The target is phosphoenolpyruvate--glycerone phosphotransferase from Thermococcus.

Target sequence: MKLWEGTDMLSILILSHSPDVAKGVKDICLQMAPENVIIEAIGGTKEGKLGIDAERVVLTLKELIKKSDGVIILGDIGSTILAAKNAIQMCDNPKKVRLVDSPLVEGSIVAAVEAYLGSSLEEVAKKAEEVKFASKL

Starting binder sequence: QRRRRDRRRRALRRIRRILRRIIRSGGKDSDSNFAAFVEALAEYRELLSSGGSSEEIEEIKELFREALRSFL

Structure prediction before any mutation:
Amino acid sequence: MKLWEGTDMLSILILSHSPDVAKGVKDICLQMAPENVIIEAIGGTKEGKLGIDAERVVLTLKELIKKSDGVIILGDIGSTILAAKNAIQMCDNPKKVRLVDSPLVEGSIVAAVEAYLGSSLEEVAKKAEEVKFASKL
Amino acid sequence: QRRRRDRRRRALRRIRRILRRIIRSGGKDSDSNFAAFVEALAEYRELLSSGGSSEEIEEIKELFREALRSFL
Repeated sequence: MKLWEGTDMLSILILSHSPDVAKGVKDICLQMAPENVIIEAIGGTKEGKLGIDAERVVLTLKELIKKSDGVIILGDIGSTILAAKNAIQMCDNPKKVRLVDSPLVEGSIVAAVEAYLGSSLEEVAKKAEEVKFASKL
Repeated sequence: QRRRRDRRRRALRRIRRILRRIIRSGGKDSDSNFAAFVEALAEYRELLSSGGSSEEIEEIKELFREALRSFL
């Protein structure tokens, strides 16, 4: 019988059009994964207005790729998804990155819990994406 | 070796008790269940450090997934 060997250190990159939304989602995720998971949030322009700082997304993704065994990216609206796609094209190791098609809040919570539990990059991405099929009503 | 096994067994019991209670509640009492869920996550790190088997870890991960669905 083998001992559990879930040793992946994963990162979660939370992208929002709103700096307040990005921070709030990160705060919930940190309650679930206070250690052993790297969680970064990016929202708003450099001036703190609604939007996304695409340059910061690129630089942060490159750093996370170096610091971890894989990166999960979630965004809320189209501009954050475009910024993520662009950043992935500009990085050296795109196979370490998963852009997850899931609602930002619930998907990030699932990703954080799965990463904290030691799930692989593929498992984390799969479980986070399954959220889009869950009914709240 | 015996102490490590005992810590593992205690962690398993605590995690199972907490998560099964959350699952049985069906989403009721969500504030207290959220705090309990976070407590169970902390106990999970004890399970890992105490050498849980692959089968034990997979069982516990599925319980976490079931309990988490009650918050989403």

All structures here are computed, and every effect on binding is a prediction that no experiment has checked.

## Variant 1

What does F34M+R45G+F64M+R65W do? Binder residues Phe34, Arg45 and Phe64 rest on the target's Gln31 and Met32, Tyr116, and Leu117, respectively. Binder Arg65 forms salt bridges with target Glu114 and Glu123, beside the like-charged Lys127.

The variant is a far poorer predicted binder, so the start remains the working design. Met64 keeps its contact, but Met34 loses target Gln31 and Gly45 loses Tyr116. Trp65 lies against target Val110 and Lys127 without salt bridges, and binder Lys61 loses its polar links too. These losses probably add up.

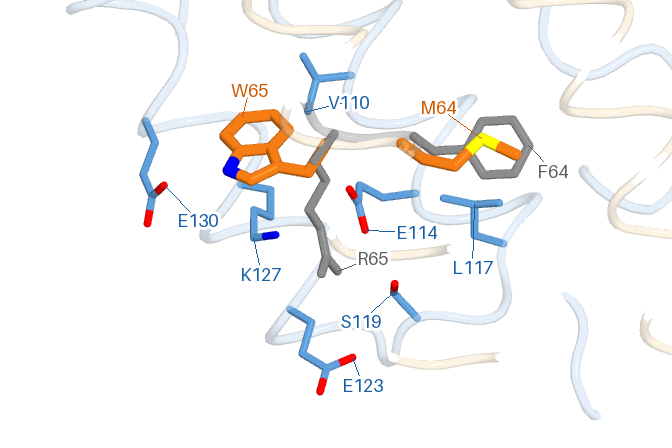
R65W and F64M, with old side chains in gray, new ones in orange, and target residues including Val110, Glu114 and Leu117 in blue. Each close-up shows one of several predicted models, with close polar atoms joined by dashes; some don't hold up in repeat predictions, and the text doesn't count them.

## Variant 2

How does I57V+R65F fare, given that binder Ile57 has no lasting target contact and Arg65 pairs with target Glu114 and Glu123?

Predicted binding is about the same, and the working design stays. Val57 remains out of contact, while Phe65 meets target Val110 and Lys127. Binder Leu41 and Arg45 gain contacts, though Tyr44 loses a hydrogen bond. The added packing may offset the missing salt bridges.

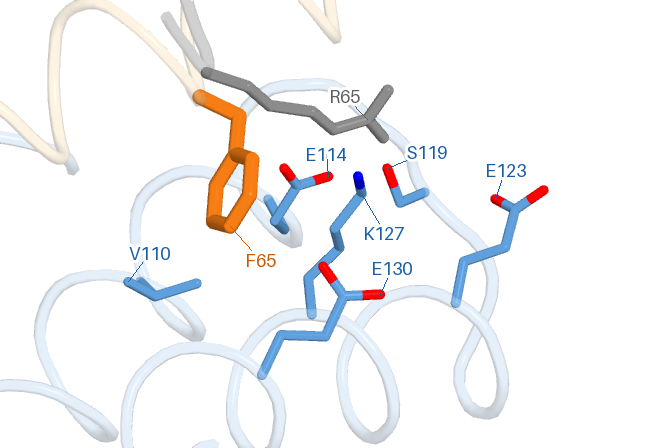
R65F among target Val110, Glu114, Glu123 and Lys127.

## Variant 3

What happens when R65Q alone replaces the arginine that bridges target Glu114 and Glu123?

The result is a poorer predicted binder and is set aside. Gln65 hydrogen-bonds to target Glu114, while binder Lys61 loses its links to target Ser119 and Glu123. Neutral glutamine probably gives up charge pairing without the compensating packing that phenylalanine finds.

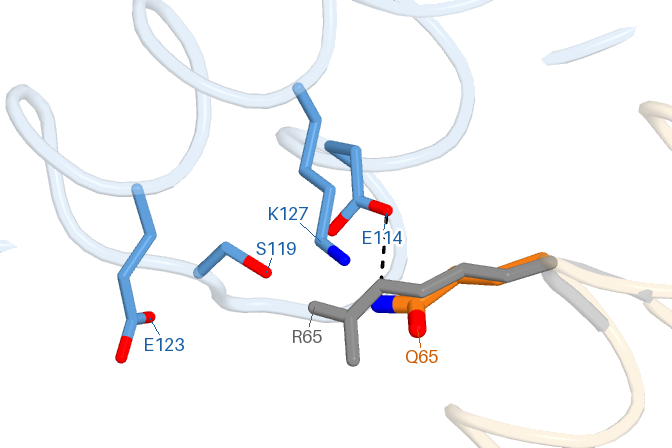
R65Q with target Glu114, Ser119, Glu123 and Lys127.

## Variant 4

What comes of R65Y+L68F, which changes that same arginine and the binder leucine resting on target Val110 and Val113?

This is a much poorer predicted binder, and neither swap is kept. Tyr65 touches target Val110 and Lys127, and Phe68 touches Met32, Ile109 and Val110. Binder positions 37 and 68 both leave target Val113, and binder Lys61 loses its salt bridge. Two rings a helical turn apart may shift how the binder sits.

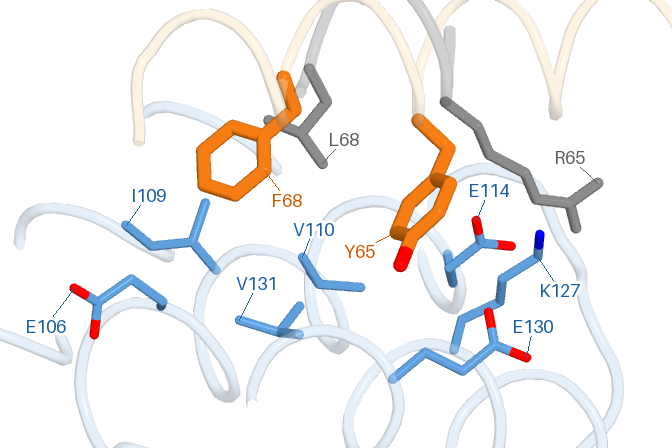
R65Y and L68F near target Ile109, Val110, Glu114 and Lys127.

## Variant 5

How does the binder respond to F37W+A42I+K61H+L72I? Its Phe37 covers target Met32 and Val113, Ala42 grazes target Tyr116, and Leu72 touches target Glu106. Its Lys61 lies on target Leu117 and bonds with Ser119 and Glu123.

It becomes a far poorer predicted binder, and the swaps are dropped. Trp37 and Ile42 keep the old contacts, and Ile72 adds target Ile109. His61 retains only the packing, while binder Phe64 leaves target Leu117. Losing lysine's reach and charge is one plausible cause among several.

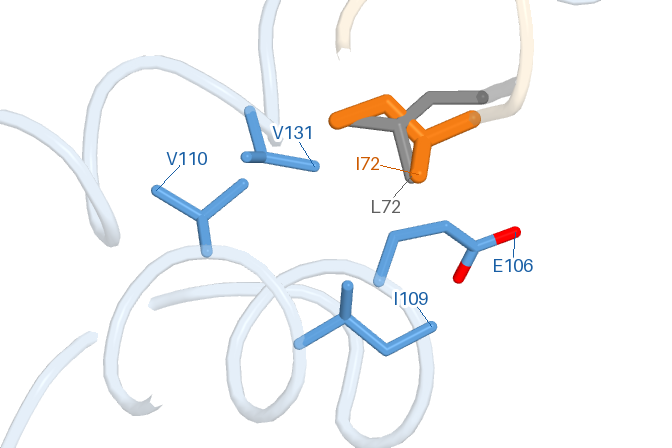
L72I beside target Glu106, Ile109, Val110 and Val131.

## Variant 6

Does R3E matter, reversing a charge in the binder's first helix where arginine has no steady target partner?

The variant is a comparable predicted binder and is not adopted. Glu3 finds no partner either, which probably explains the indifference.

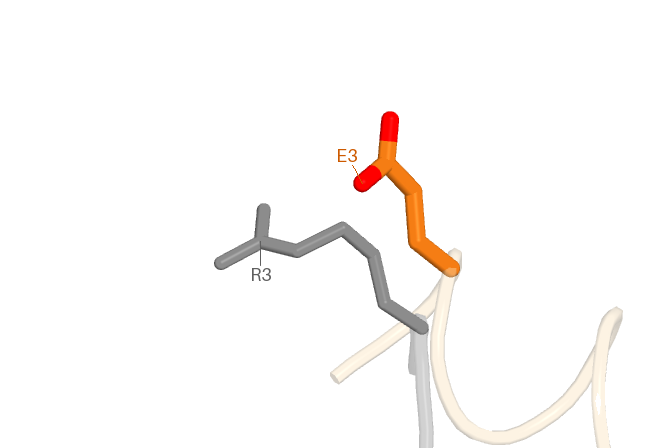
R3E, with no target residue near enough to show.

## Variant 7

What does S54R bring to the binder's third helix, where Ser54 makes no regular contact with the target?

Predicted binding hardly changes, so serine stays. Despite its length and charge, Arg54 forms no lasting interaction and seems to add nothing to the interface.

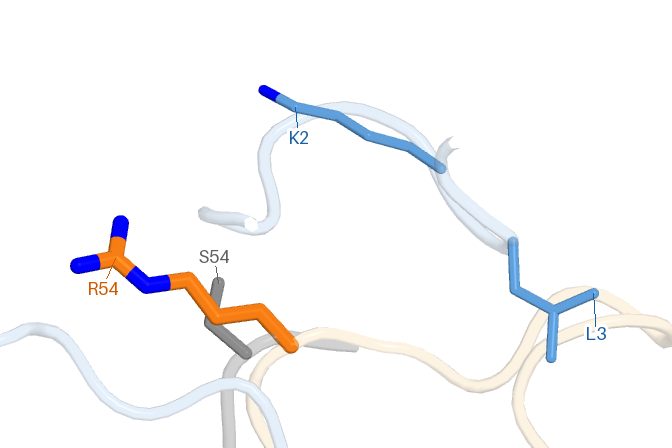
S54R with target Lys2 and Leu3.

## Variant 8

What is the effect of R45I, at a second-helix arginine that leans on target Tyr116?

It gives a poorer predicted binder and is left behind. Ile45 touches target Tyr116 and Leu117, and binder Leu41 gains packing, but Tyr44 loses its hydrogen bond to the target backbone. Variant 2 tolerates that loss, so it is an incomplete explanation. A short, branched side chain may suit this spot less than flexible, polar arginine.

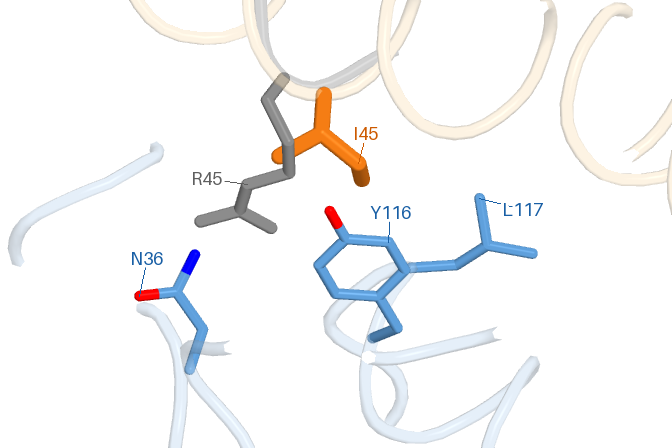
R45I next to target Asn36, Tyr116 and Leu117.

## Variant 9

How does G52A turn out, in a binder loop where the glycine has no consistent target contact?

This variant is a better predicted binder and becomes the working design. Ala52 makes no steady contact here either, and binder Leu72 leaves target Glu106, so the contacts do not explain the gain. Alanine allows fewer backbone shapes than glycine and might steady the loop.

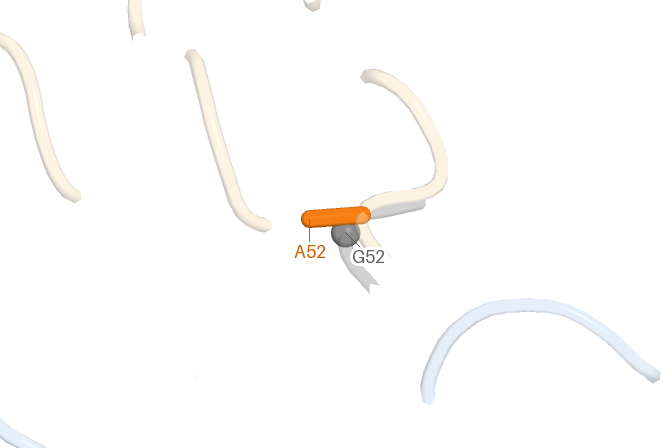
G52A, with no target residue within drawing range.

## Variant 10

What follows from L41Y+A42Y+Y44M+L72Q? Binder Leu41 sits against target Met32 and Tyr116, and Ala42 brushes the latter. Binder Tyr44 touches target Leu117 and hydrogen-bonds to its backbone, while Leu72 now touches target Ile109.

The outcome is a far poorer predicted binder, which is discarded. It cannot be placed reliably on the target, so its contacts are unknown. Crowding by the new rings and loss of the Tyr44 hydroxyl are possible causes.

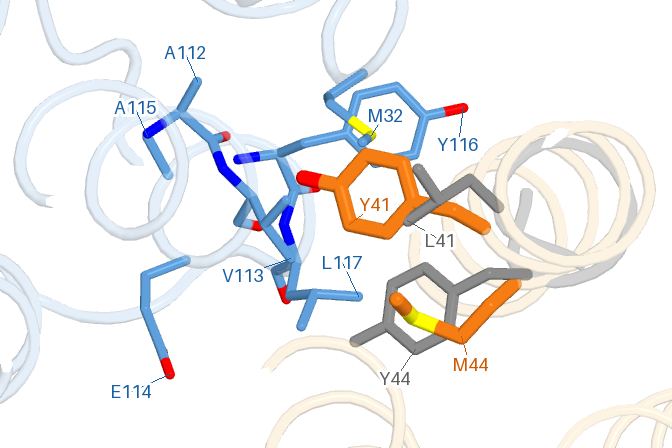
L41Y and Y44M overlaid on the earlier design's pose, near target Met32, Tyr116 and Leu117.

## Variant 11

Where does L41I+R65L+L68A+L72K lead? The three binder leucines together cover target Met32, Ile109, Val110, Val113 and Tyr116, and the arginine pairs with target Glu114 and Glu123.

It leads to a much poorer predicted binder, and the working design stands. No trustworthy binding arrangement emerges. Reshaping, shrinking or charging the leucines probably disrupts hydrophobic packing just as the salt bridges are removed.

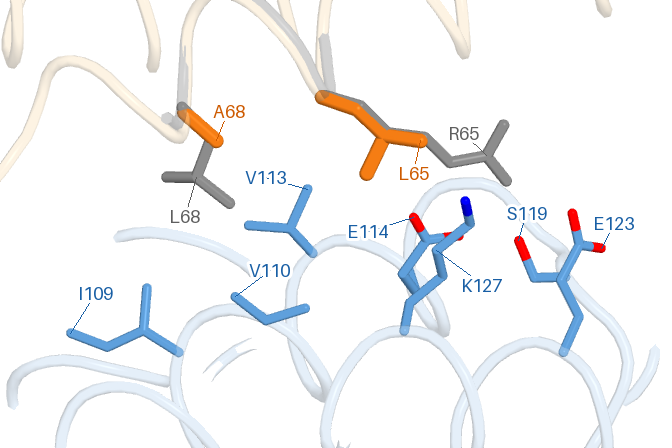
R65L and L68A laid onto the earlier design's pose, with target Val110, Val113, Glu114 and Glu123.

## Variant 12

What does R9E change, at a first-helix arginine that does not regularly touch the target?

The two designs are similar predicted binders, and Arg9 is retained. Glu9 also stays out of the interface, so the sign of this charge appears unimportant.

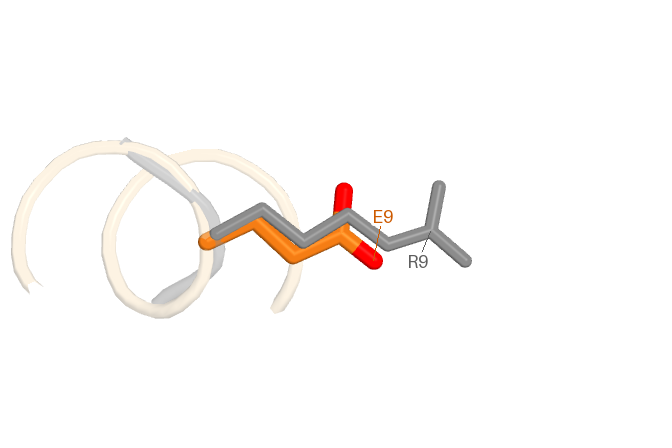
R9E, with no target residue close enough to appear.

## Variant 13

How does I22V+D31N+L41Q+R45K compare? Binder Ile22 and Asp31 lie outside the interface, and Leu41 rests on target Met32 and Tyr116. Binder Arg45 touches that tyrosine and now pairs with target Glu35.

It is a far poorer predicted binder and goes no further. Val22 and Asn31 remain uninvolved. Gln41 trades packing on target Met32 for a hydrogen bond to its backbone, and Lys45 keeps the salt bridge but leaves target Tyr116. Burying a polar amide in a greasy patch may cost more than the bond repays.

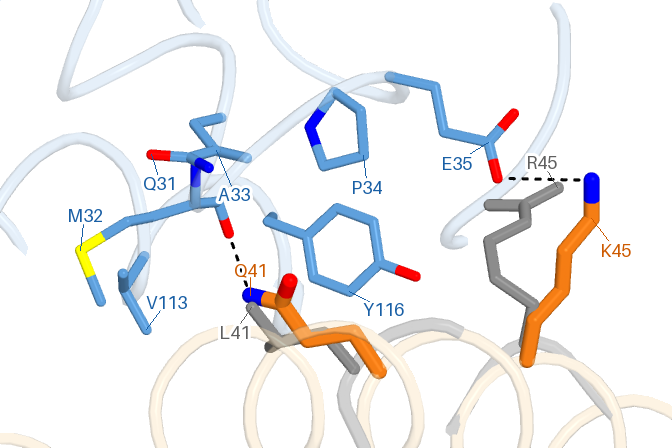
L41Q and R45K facing target Met32, Glu35 and Tyr116.

## Variant 14

What results from R45Y+L48I+I57M+R65H? Binder Arg45 engages target Glu35 and Tyr116, and Arg65 engages target Glu114, Glu123 and Lys127. Binder Leu48 and Ile57 have no steady partners.

A much poorer predicted binder results, and it is not kept. Tyr45 meets target Glu35, Asn36 and Tyr116, Ile48 reaches target Leu117, and His65 hydrogen-bonds to target Glu114, while Met57 stays free. Losing both arginines' salt bridges may outweigh these contacts and a new bridge from binder Glu62 to target Lys127.

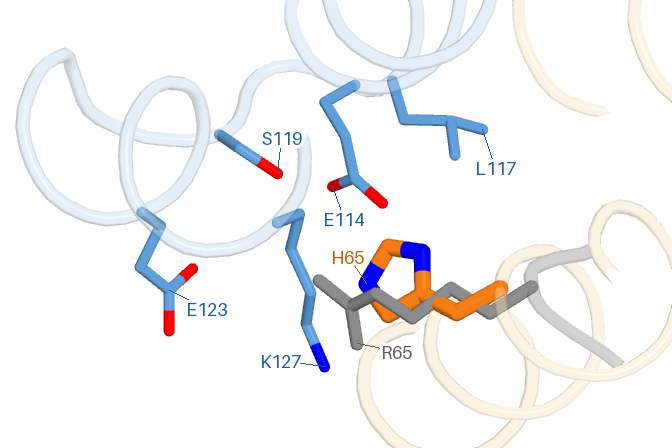
R65H amid target Glu114, Glu123 and Lys127.

## Variant 15

What happens with F37Y+I60L, where binder Phe37 covers target Met32 and Val113, and Ile60 has no lasting target contact?

The pair makes a better predicted binder, which becomes the working design. Tyr37 keeps only target Met32, and Leu60 stays out of contact. Binder Leu41 picks up target Val113 but loses a backbone hydrogen bond, and Leu72 moves from target Ile109 to Glu106. These exchanges offer no clear explanation, and neither swap can be credited alone.

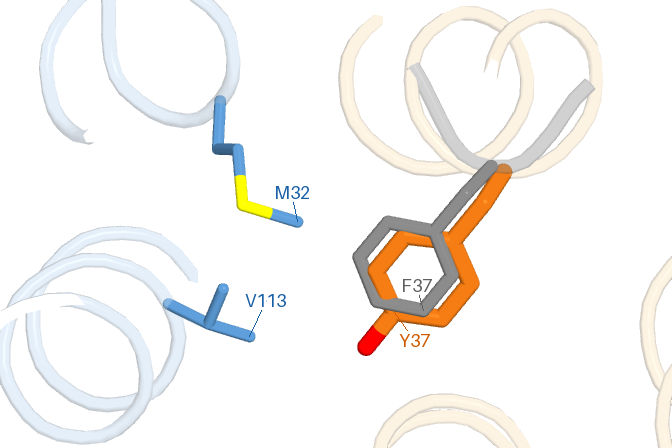
F37Y beside target Met32 and Val113.

## Variant 16

How does A42L+R45W+A52I+I57W perform? Binder Ala42 skims target Tyr116, and Arg45 now hydrogen-bonds to target Asn36 and the Tyr116 backbone. Binder Ala52 now shares a backbone hydrogen bond with target Trp4, which binder Ile57 also touches.

This far poorer predicted binder is passed over. Leu42 makes only glancing contact, and Ile52 loses its bond. Trp45 spreads over target Leu3, Glu35, Asn36 and Tyr116 without arginine's hydrogen bonds, while Trp57 adds target Gly118 and a bond to the Leu117 backbone. The added bulk may fail to replace the lost polar links.

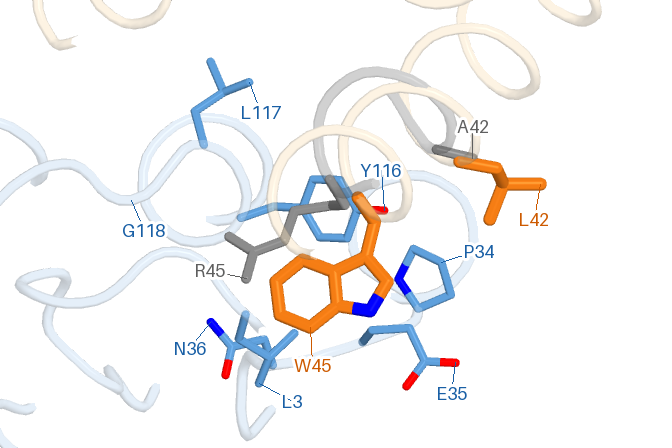
R45W and A42L near target Pro34, Glu35, Asn36 and Tyr116.

## Variant 17

What does R21A+F34I+Y37F+A42R do? Binder Arg21 is outside the interface, Phe34 touches target Gln31 and Met32, Tyr37 shares that methionine, and Ala42 scarcely reaches target Tyr116.

The variant is a better predicted binder, and all four swaps enter the working design. Ala21 stays uninvolved, Ile34 keeps the old contacts, and Phe37 regains target Val113. Arg42 forms a salt bridge with target Glu35. Binder Val38 and Phe71 close onto target Met32 as binder Leu41 leaves it. The charge pair and repacking plausibly help, though no swap is tested alone.

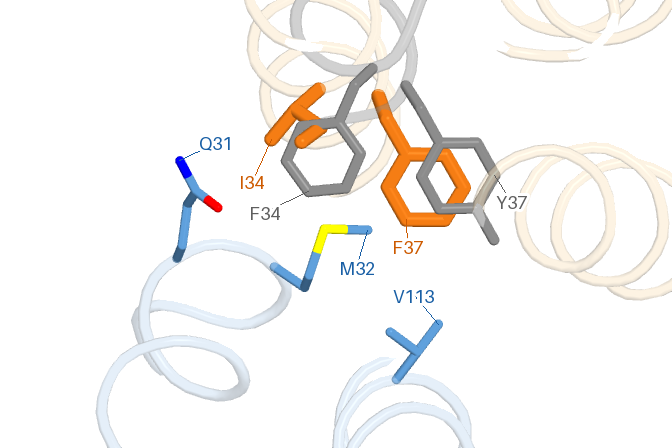
F34I and Y37F with target Gln31, Met32 and Val113.

## Variant 18

What is the effect of F37N+V38A+L41P+F71M? Binder Phe37, Val38 and Phe71 surround target Met32, while Leu41 lies on target Tyr116 and Leu117.

It yields a far poorer predicted binder, leaving the working design unchanged. Its position on the target is too uncertain to read contacts from. Smaller or polar side chains probably weaken the hydrophobic cluster, and proline may kink the second helix.

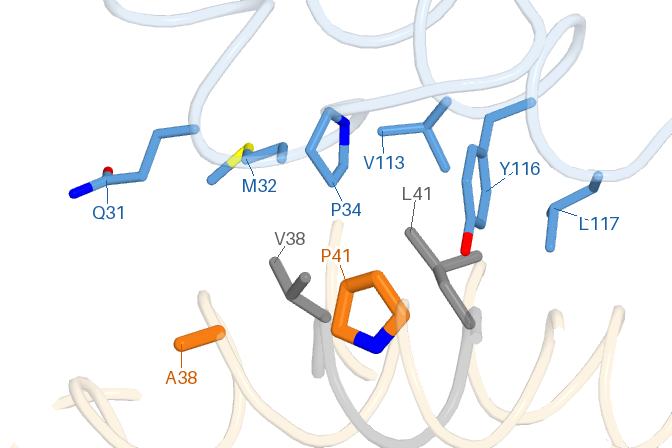
L41P and V38A superimposed on the earlier design's pose, by target Met32, Pro34 and Tyr116.

## Variant 19

How does Q1S+K28R+E39R+S50L fare, when none of these binder positions holds a steady target contact?

It is about as good a predicted binder as the working design and is not carried forward. The new residues also stay clear of the target, which likely explains the unchanged prediction.

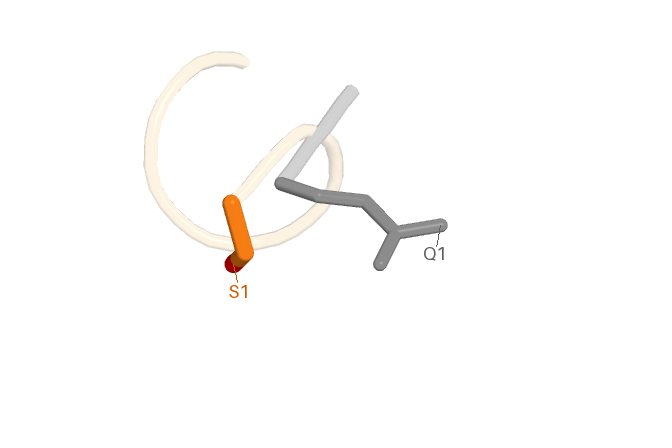
Q1S, with no target residue near enough to be drawn.

## What the predictions favor

The best design is variant 17, a far better predicted binder than the start, with a confidently modeled interface. It carries R21A+F34I+A42R+G52A+I60L, position 37 having returned to phenylalanine.

Final binder sequence: QRRRRDRRRRALRRIRRILRAIIRSGGKDSDSNIAAFVEALREYRELLSSGASSEEIEELKELFREALRSFL

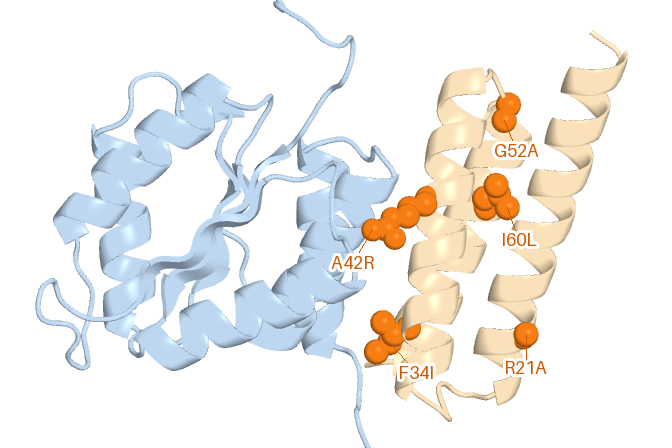
The whole final complex, with the target in pale blue, the binder in pale orange, and side chains that differ from the start as orange spheres.

The predictions favor a hydrophobic face on the binder's second and third helices. Binder Ile34, Phe37, Val38 and Phe71 gather around target Met32, with tyrosine also accepted at 37. Binder Leu41, Tyr44 and Phe64 cover target Leu117, while Leu68 and Leu72 follow the target helix from Glu106 to Val113.

Around that face, they favor long, positive side chains. Binder Arg42 pairs with target Glu35, Arg45 reaches target Asn36 and Tyr116, Lys61 bonds with target Ser119 and Glu123, and Arg65 bridges target Glu114 and Glu123. Phenylalanine at 65, tested with I57V, only breaks even.

The predictions argue against isoleucine at 45 and glutamine at 65. Less certainly, because the swaps come in groups, they also argue against replacing binder Leu41, Lys61 or Leu68, or adding several bulky residues at once. Charge changes away from the interface make little predicted difference, whereas alanine in place of the loop glycine at 52 is favored.